# Antibody substitutions against a helix-turn-helix regulator

The target was a helix-turn-helix transcriptional regulator from Cystobacterineae.

Target sequence: MTARDMEATGRTLLAYLTEVRLARARELLNASDEAVSQVAHRVGYEDAATFTALFRRHHEQTPTAYRESSRGSAG

Starting antibody Fv, numbered sequentially along each chain: VH: EVQLVESGGGLVQPGGSLRLSCAASGFILSLDFMHWVRQAPGKGLEWVASILSALRYTSYADSVKGRFTISADTSKNTAYLQMNSLRAEDTAVYYCARAYHDRSDSYSYGLEFAYWGQGTLVTVSS VL: DIQMTQSPSSLSASVGDRVTITCRASQSIINYLAWYQQKPGKAPKLLIYSASTLQSGVPSRFSGSRSGTDFTLTISSLQPEDFATYYCQQDRIFPLTFGQGTKVEIK

Predicted structure:
């Protein structure tokens, strides 16, 4: 594998990793009232603001809003 | 807080086997690159192996390829390094490390080692 | 594979001195270069990533720079706690590779 191949693979790995992290974040948001900052840290984002921006870009709502909409039957 | 705790080091004869563990807390291990880095007594740092469990990705240094296997157990949040056919030159302190990934440009990544365990000593000697 | 050639292997310096350590990559690594500090019996500590970005909690006397494939770690005014061994590491491609290290000693 060449240096160019590894660089392209690195970008592909990052894109897939982001999708997997956000999927896990959705599970954690639905499973408990754990703070959004703690959910971010658990799925690999040290900066909660970065996590919130990425989450919002992918879901068109904040993690907090997502949690509430996913639990709409409860309240 | 992130913590990494290595275990499983010890004295082993050439040709023997040993399994190292890296127990992680404070993050979901399968969602990060995890690494083993070793340091022979009085020598520099040498990368050994990496795993990104969520994507089934592994990579090895040529010096250990075919002899060492990196793996992870998601239910225990623990990474492993299975070391077979050990040689005297494998004598080292073995560190596990977690890459820093969260960069300001959103989709960039780095493989720099922001978090390290305290290390576990492996001695391969007759 | 990308070789990282670090120099010098060791240096002696006094508190207050400006210290520079260099690292050269055998091929382009863009800015995917990290610097680590290691004290005896301790795990390495990340100082700088992306060639010039200070890790959180690292004193501002540490700085990093890049010119092509040449990278420099600078300590502007050496302090007693800075006597340690320093390593560079490229993180552009696998295998990840380190420089040989530079031991900074008391003069």
């Amino acid at each position: 594998m060449t240096a160019r191949d590894m660089e392209a693979t690195g970008r592909t790995l990052l894109a897939y990793l982001t999708e997997v992290r956000l999927a896990r974040a959705r599970e954690l948001l639905n499973a408990s009232d754990e703070a959004v900052s703690q959910v971010a840290h658990r799925v690999g984002y040290e900066d909660a603001a970065t996590f919130t921006a990425l989450f919002r870009r992918h879901h068109e709502q904040t993690p907090t809003a997502y949690r509430e909409s996913s639990r709409g039957s409860a309240g | 807080e992130v913590q990494l705790v290595e275990s499983g080091g010890g004295l082993v004869q050439p040709g023997g086997s040993l399994r190292l563990s890296c127990a992680a807390s404070g993050f979901i291990l399968s969602l990060d690159f995890m690494h083993w880095v070793r340091q022979a007594p009085g020598k520099g740092l040498e990368w050994v192996a990496s795993i990104l469990s969520a994507l089934r990705y592994t990579s090895y240094a040529d010096s250990v390829k075919g002899r060492f296997t990196i793996s992870a157990d998601t239910s225990k949040n623990t990474a492993y390094l299975q070391m077979n056919s050990l040689r005297a030159e494998d004598t080292a302190v073995y560190y596990c490390a977690r890459a820093y990934h969260d960069r300001s440009d959103s989709y960039s990544y780095g493989l720099e080692f922001a978090y390290w365990g305290q290390g576990t000593l492996v001695t391969v000697s007759s | 594979d990308i070789q990282m050639t670090q120099s010098p292997s060791s240096l002696s310096a006094s508190v207050g001195d400006r210290v520079t350590i260099t690292c050269r990559a055998s091929q382009s690594i863009i800015n995917y270069l990290a610097w680590y500090q290691q004290k005896p019996g301790k795990a390495p500590k990340l100082l700088i990533y992306s060639a010039s970005t200070l890790q959180s909690g690292v004193p501002s006397r540490f700085s990093g720079s890049r010119s092509g494939t040449d990278f420099t770690l600078t300590i502007s005014s050496l302090q007693p706690e800075d006597f340690a061994t320093y390593y560079c590491q490229q993180d552009r491609i696998f295998p990840l590779t380190f420089g040989q290290g530079t031991k900074v000693e008391i003069k």

All structures and effects were computed, not measured, by comparing predicted interfaces between designs.

## Step 1: heavy-chain F27K, H101L, D102E and Y107I

These substitutions changed one CDR-H1 and three CDR-H3 residues of the starting design, which had no reliable pose from which to assign contacts. The variant came out behind in the prediction. It too lacked a dependable pose, leaving the result unexplained, and the start remained the parent sequence.

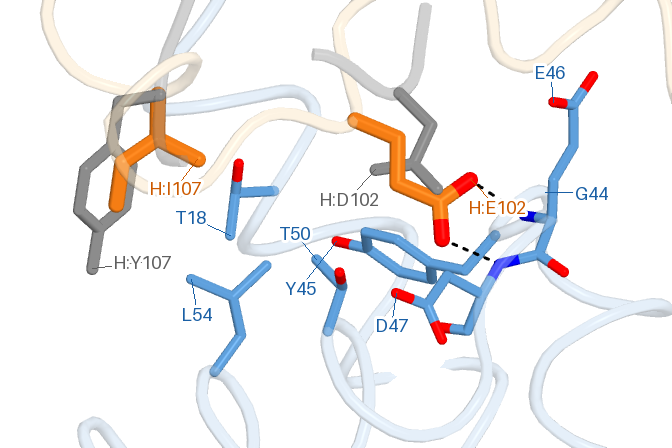
Heavy-chain D102E and Y107I near target Y45, E46 and D47, with old side chains gray, new ones orange and target residues blue. Only one of the repeated predictions is pictured each time, with dashes for its possible hydrogen bonds; the text follows the consensus of the predictions, so the two can differ.

## Step 2: heavy-chain S108G and Y109N, light-chain F94M

Three CDR3 side chains were replaced, again with no established contacts. Predicted affinity was essentially unchanged. Heavy-chain G108 grazed target R11 and N109 formed a backbone hydrogen bond to it, while light-chain M94 found no stable partner. The parent sequence was retained.

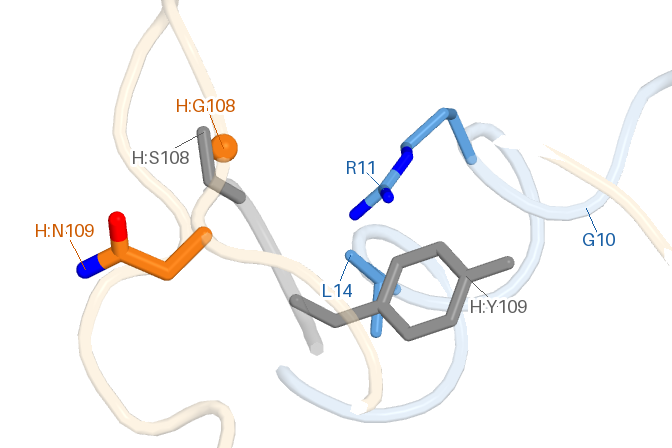
Heavy-chain Y109N and S108G beside target G10, R11 and L14.

## Step 3: heavy-chain Y100G and R103Y, light-chain I93Y and F94D

Still working from the unplaced starting design, this step altered both CDR3 loops. Predicted affinity increased, and the variant became the parent sequence. Light-chain D94 rested against target M1 and T2, and Y93 brushed T2 and D5. Heavy-chain G100 lightly touched target E46, as Y103 did Y45, T50 and L54. Removing two bulky rings may have helped the loops settle, although no substitution was isolated.

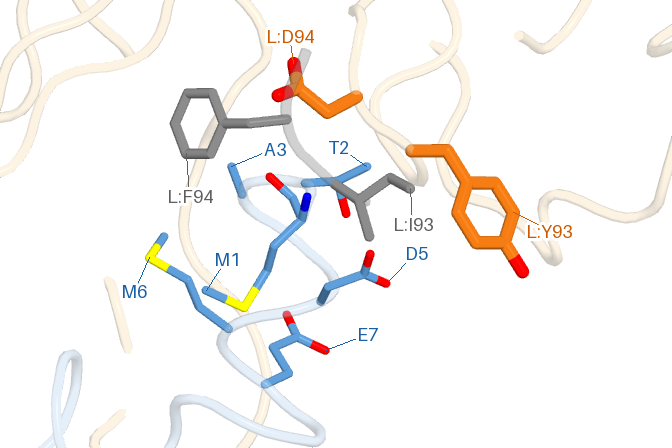
Light-chain F94D and I93Y beside target M1, T2 and D5.

## Step 4: heavy-chain Y109G, light-chain R92Y and Y93A

Heavy-chain Y109 had packed against target A3, M6 and L14, with a backbone hydrogen bond to R4. Light-chain R92 had engaged target T2 and R4, and Y93 had grazed T2 and D5. The variant fell far behind in the prediction and was discarded. No reliable pose remained, plausibly because two rings near the target's N-terminus had been stripped away.

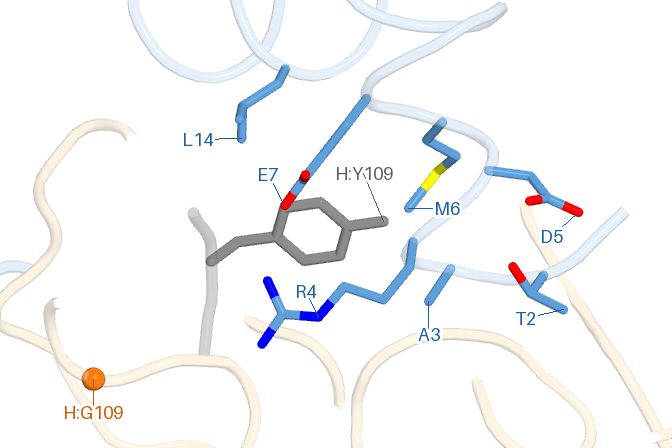
Heavy-chain Y109G overlaid on the earlier pose, near target A3, M6 and L14.

## Step 5: heavy-chain I28T and L31F, light-chain Y93S and D94I

In CDR-H1, I28 had contacted target R24 and R42, and L31 had nestled among target V20, R21, R24 and V43. The light-chain pair had bordered the target's N-terminus. Predicted affinity decreased sharply, so the parent sequence stood. The pose became uncertain; phenylalanine may have crowded the leucine's site, while threonine offered less nonpolar surface than isoleucine.

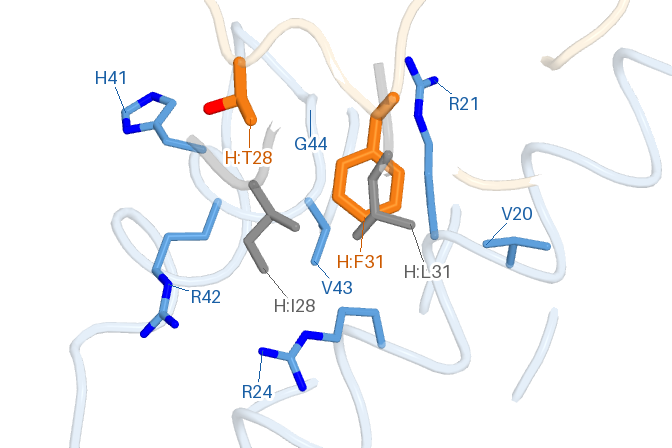
Heavy-chain L31F and I28T near target V20, R21, R24, R42 and V43.

## Step 6: heavy-chain L55W, Y57W and L111A

CDR-H2 residues L55 and Y57 had covered target L13, Y16, L17 and M6, while heavy-chain L111 had met target A3. The prediction placed this variant well behind, and it was dropped. It had no dependable placement, perhaps because two tryptophans could not fit against an already covered surface.

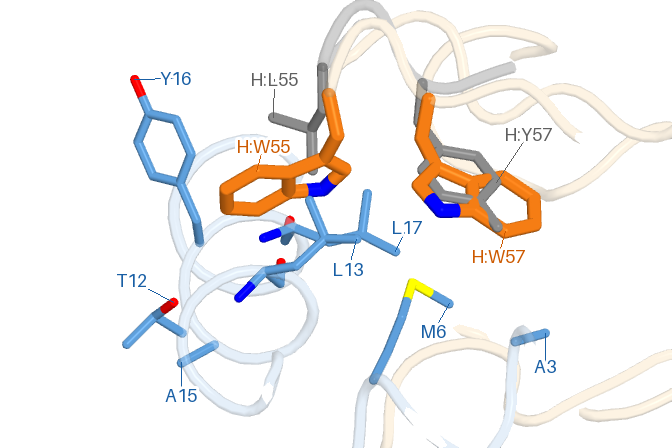
Heavy-chain L55W and Y57W overlaid on the earlier pose, near target M6, L13, Y16 and L17.

## Step 7: heavy-chain L55I, Y109F and Y115S

Heavy-chain L55 and Y109 had supplied hydrophobic packing, and Y115 had both leaned on and hydrogen-bonded to target E46. A large decrease in predicted affinity followed, leaving the parent sequence in place. The complex was no longer modelled reliably. Serine was probably too short to reach target E46, though the two conservative substitutions could also have contributed.

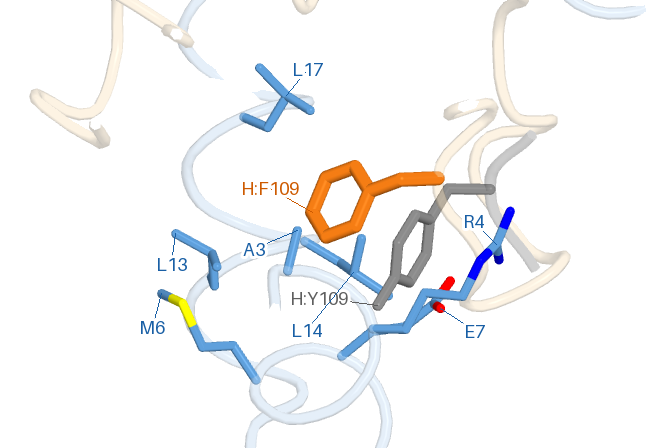
Heavy-chain Y109F near target A3, R4, M6 and L14.

## Step 8: heavy-chain L31T, F33L and L111P

Heavy-chain L31 had occupied the site around target V20, F33 had touched target M6, and L111 had touched target A3. This combination came out far behind in the prediction and was rejected. No clear pose survived. Smaller side chains may have underfilled the CDR-H1 contacts, and proline may have distorted CDR-H3.

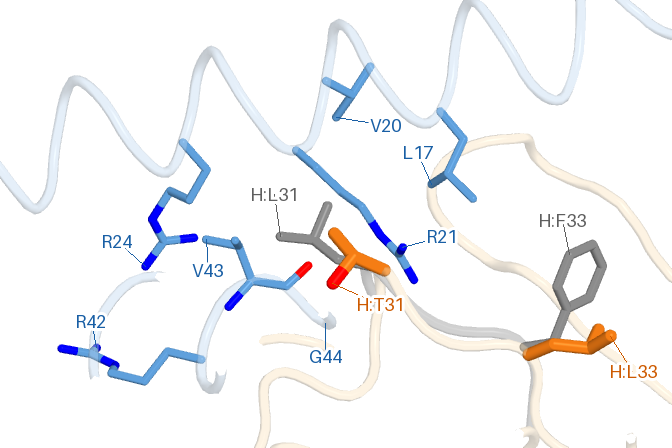
Heavy-chain L31T and F33L overlaid on the earlier pose, near target L17, V20, R21 and V43.

## Step 9: heavy-chain I28V, Y57H and Y109F, light-chain Y32K

Heavy-chain I28 had lain against target R24 and R42, with Y57 and Y109 both on target M6. Light-chain Y32 had packed against target R4. Predicted affinity dropped steeply, and the parent sequence was kept. The pose was again unresolved, possibly because packing thinned at several points and lysine brought positive charge toward an arginine.

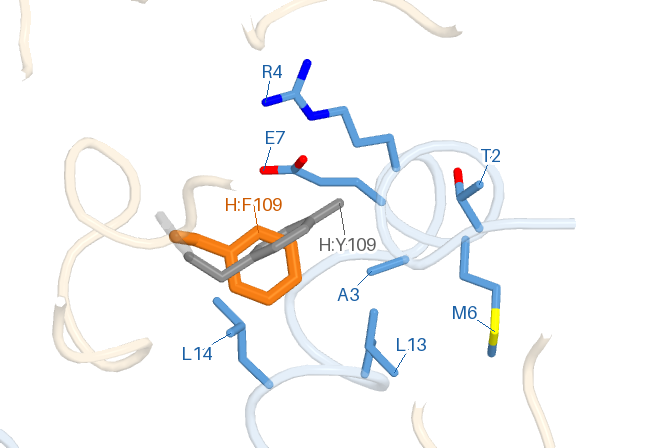
Heavy-chain Y109F beside target A3, M6, L13 and L14.

## Step 10: heavy-chain S104D, S108D and L111M

Within CDR-H3, S104 had lacked a stable contact, S108 had skimmed target R4, E7 and L14, and L111 had rested on target A3. The variant came out ahead in the prediction and became the parent sequence. Heavy-chain D108 formed a salt bridge with target R4, D104 packed against target L54, and M111 had no lasting contact. Heavy-chain F33 left target M6 for L13, which heavy-chain L52 also reached. Charge pairing and rearranged packing were both plausible contributors.

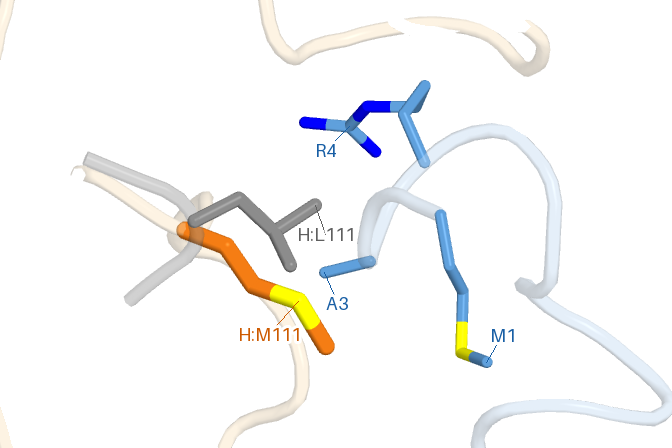
Heavy-chain L111M near target M1, A3 and R4.

## Step 11: heavy-chain E112L, light-chain I30S and D91L

Of these residues, only light-chain D91 had reached the target, marginally at T2. The prediction was about level, and the variant was not adopted. None of the new residues made steady contact. Light-chain Y93 and D94 gained packing on target R4 and T2, perhaps offsetting the loss of heavy-chain D104's contact with target L54 and D105's salt bridge to target R57.

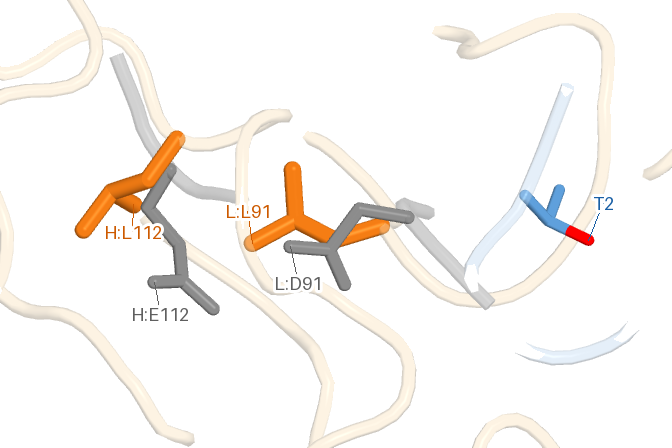
Light-chain D91L and heavy-chain E112L with target T2.

## Step 12: heavy-chain S106P and E112L, light-chain D91L

Heavy-chain S106 and E112 had made no stable contact, and light-chain D91 had only grazed target T2. Predicted affinity increased greatly, making this the parent sequence. The new residues had no steady target contacts, but the pose shifted. Heavy-chain Y109 gained packing on target M6 and G10, and light-chain I2 on target A3, while contacts with target L54 and R57 were lost. Proline may have stiffened CDR-H3 favorably, but this variant differed from that of step 11 both in gaining it and in keeping light-chain I30.

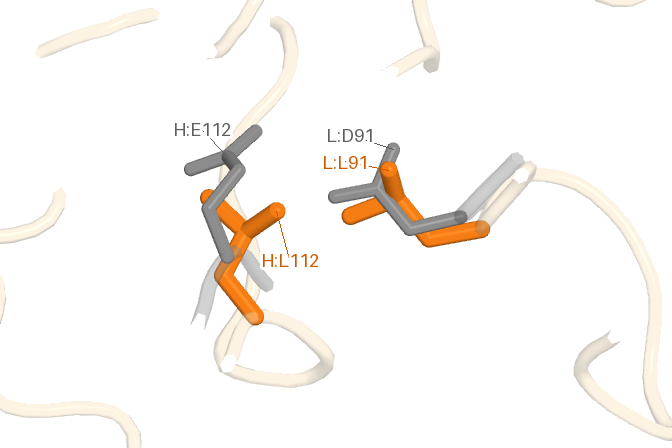
Light-chain D91L and heavy-chain E112L, with the earlier binder overlaid on the variant's pose and no target residue near enough to draw.

## Step 13: heavy-chain G26Y, L31M and D102T

Heavy-chain G26 had brushed target H41 and R42, and L31 had packed against target V20, R24 and V43. Heavy-chain D102 had hydrogen-bonded to the backbone of target E46 and D47, despite the latter's like charge. The variant finished far behind in the prediction and was set aside. Its placement was uncertain; threonine may have failed to reproduce the carboxylate's hydrogen bonds.

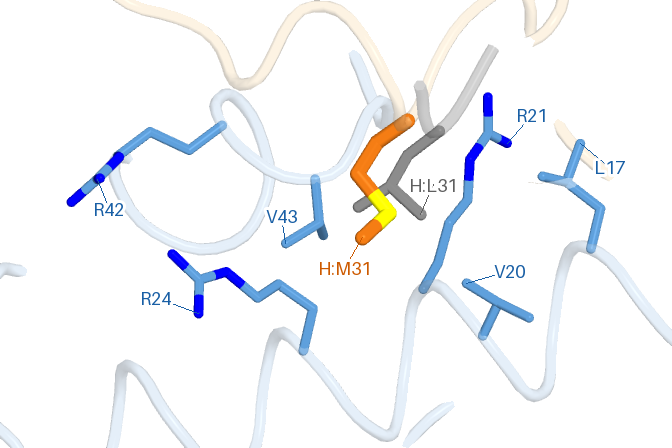
Heavy-chain L31M near target V20, R21, R24 and V43.

## Step 14: heavy-chain Y103R and D108S, light-chain Y93I and D94F

All four substitutions restored starting residues. Heavy-chain Y103 had covered target L14 and L17, with D108 just touching L14. Light-chain Y93 had lain along target A3 to D5, and D94 had engaged target R4 and M6. Predicted affinity decreased markedly, and the reversions were not kept. A reliable pose was lost, consistent with arginine suiting a leucine patch poorly and CDR-L3 losing its fit.

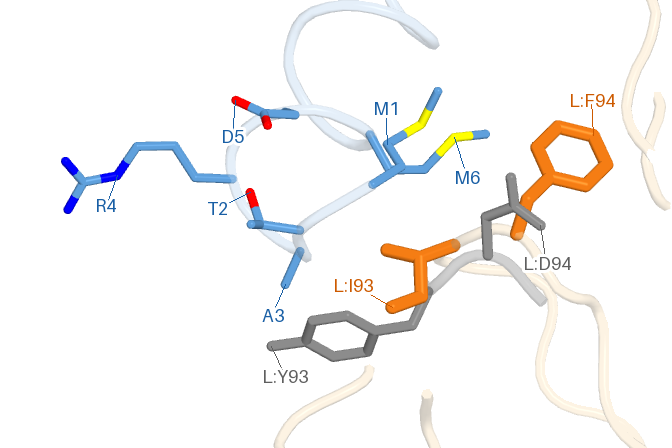
Light-chain Y93I and D94F beside target A3, R4, D5 and M6.

## Step 15: heavy-chain L31F, G100R and D104S, light-chain D94N

Heavy-chain L31 had filled its usual site, while G100 and D104 had grazed target E46 and T50, respectively. Light-chain D94 had shared a backbone hydrogen bond with target R4. The prediction put the variant far behind the parent sequence, which was retained. No convincing pose emerged, perhaps because phenylalanine and arginine demanded too much room.

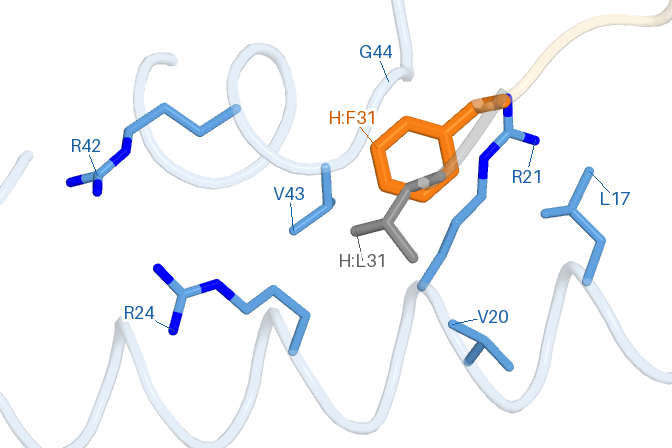
Heavy-chain L31F near target V20, R21, R24 and V43.

## Step 16: heavy-chain L31T, G100Y and Y109R

Heavy-chain L31 had contacted target V20, R24 and V43, G100 had bordered target E46, and Y109 had spanned target M6, G10 and L14. Predicted affinity fell substantially, and the variant was abandoned. It could not be placed reliably. Two hydrophobic contacts had received more polar residues, and heavy-chain position 100 may again have lacked space.

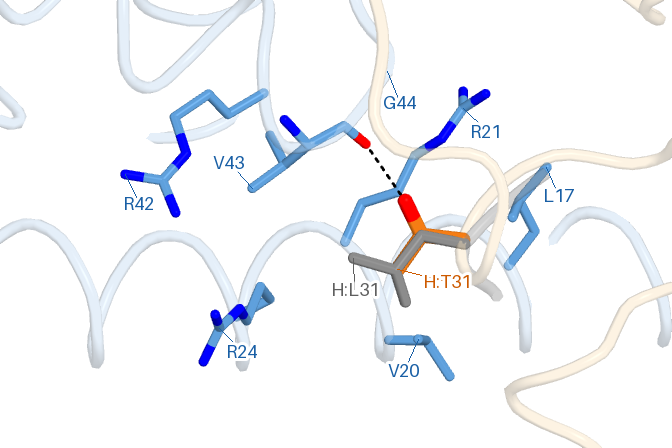
Heavy-chain L31T near target V20, R21, R24 and V43.

## Step 17: heavy-chain L31I and Y109I, light-chain Y93P

Heavy-chain L31 and Y109 had held the same contacts, and light-chain Y93 had packed along target A3, R4 and D5. This variant came out far behind in the prediction and was not carried forward. It yielded no dependable pose although all the replacements were nonpolar, suggesting that shape mattered alongside hydrophobicity.

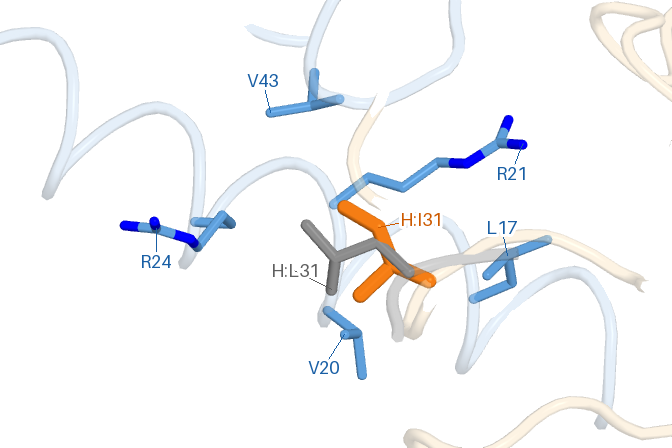
Heavy-chain L31I near target L17, V20, R24 and V43.

## The resulting design and the target's preferences

The best design came from step 12, combining the substitutions of steps 3, 10 and 12. It came out far ahead of the start in the prediction, with a confidently modelled interface.

Final sequence: VH: EVQLVESGGGLVQPGGSLRLSCAASGFILSLDFMHWVRQAPGKGLEWVASILSALRYTSYADSVKGRFTISADTSKNTAYLQMNSLRAEDTAVYYCARAGHDYDDPYDYGMLFAYWGQGTLVTVSS VL: DIQMTQSPSSLSASVGDRVTITCRASQSIINYLAWYQQKPGKAPKLLIYSASTLQSGVPSRFSGSRSGTDFTLTISSLQPEDFATYYCQQLRYDPLTFGQGTKVEIK

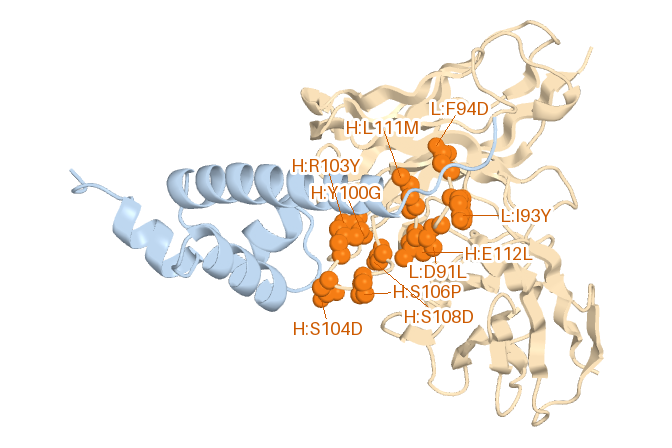
The final complex, with the target pale blue, the binder pale orange and side chains differing from the start as orange spheres.

The predictions favored nonpolar and aromatic coverage of target M6, L13, L14, Y16 and L17 by heavy-chain F33, L52, L55, Y57, Y103 and Y109. Heavy-chain I28 and L31 added aliphatic packing around target V20, R24, R42 and V43. Every variant replacing that leucine, whether with phenylalanine, threonine, methionine or isoleucine, fell far behind, though always alongside other substitutions.

Polar contacts called for complementary partners. Heavy-chain D32 paired with target R21, heavy-chain R98 and Y115 held target E46, and heavy-chain D102 accepted hydrogen bonds from the adjacent target backbone. At the target's N-terminus, light-chain R92 formed salt bridges with D5 and E7, supported by light-chain Y32, Y93 and D94.

The predictions favored keeping heavy-chain G100 small and avoiding added bulk in CDR-H2, charge on the hydrophobic patch and loss of the contacting tyrosines. These preferences were inferred from grouped substitutions, whose gains came from CDR3 positions that had made little or no established contact.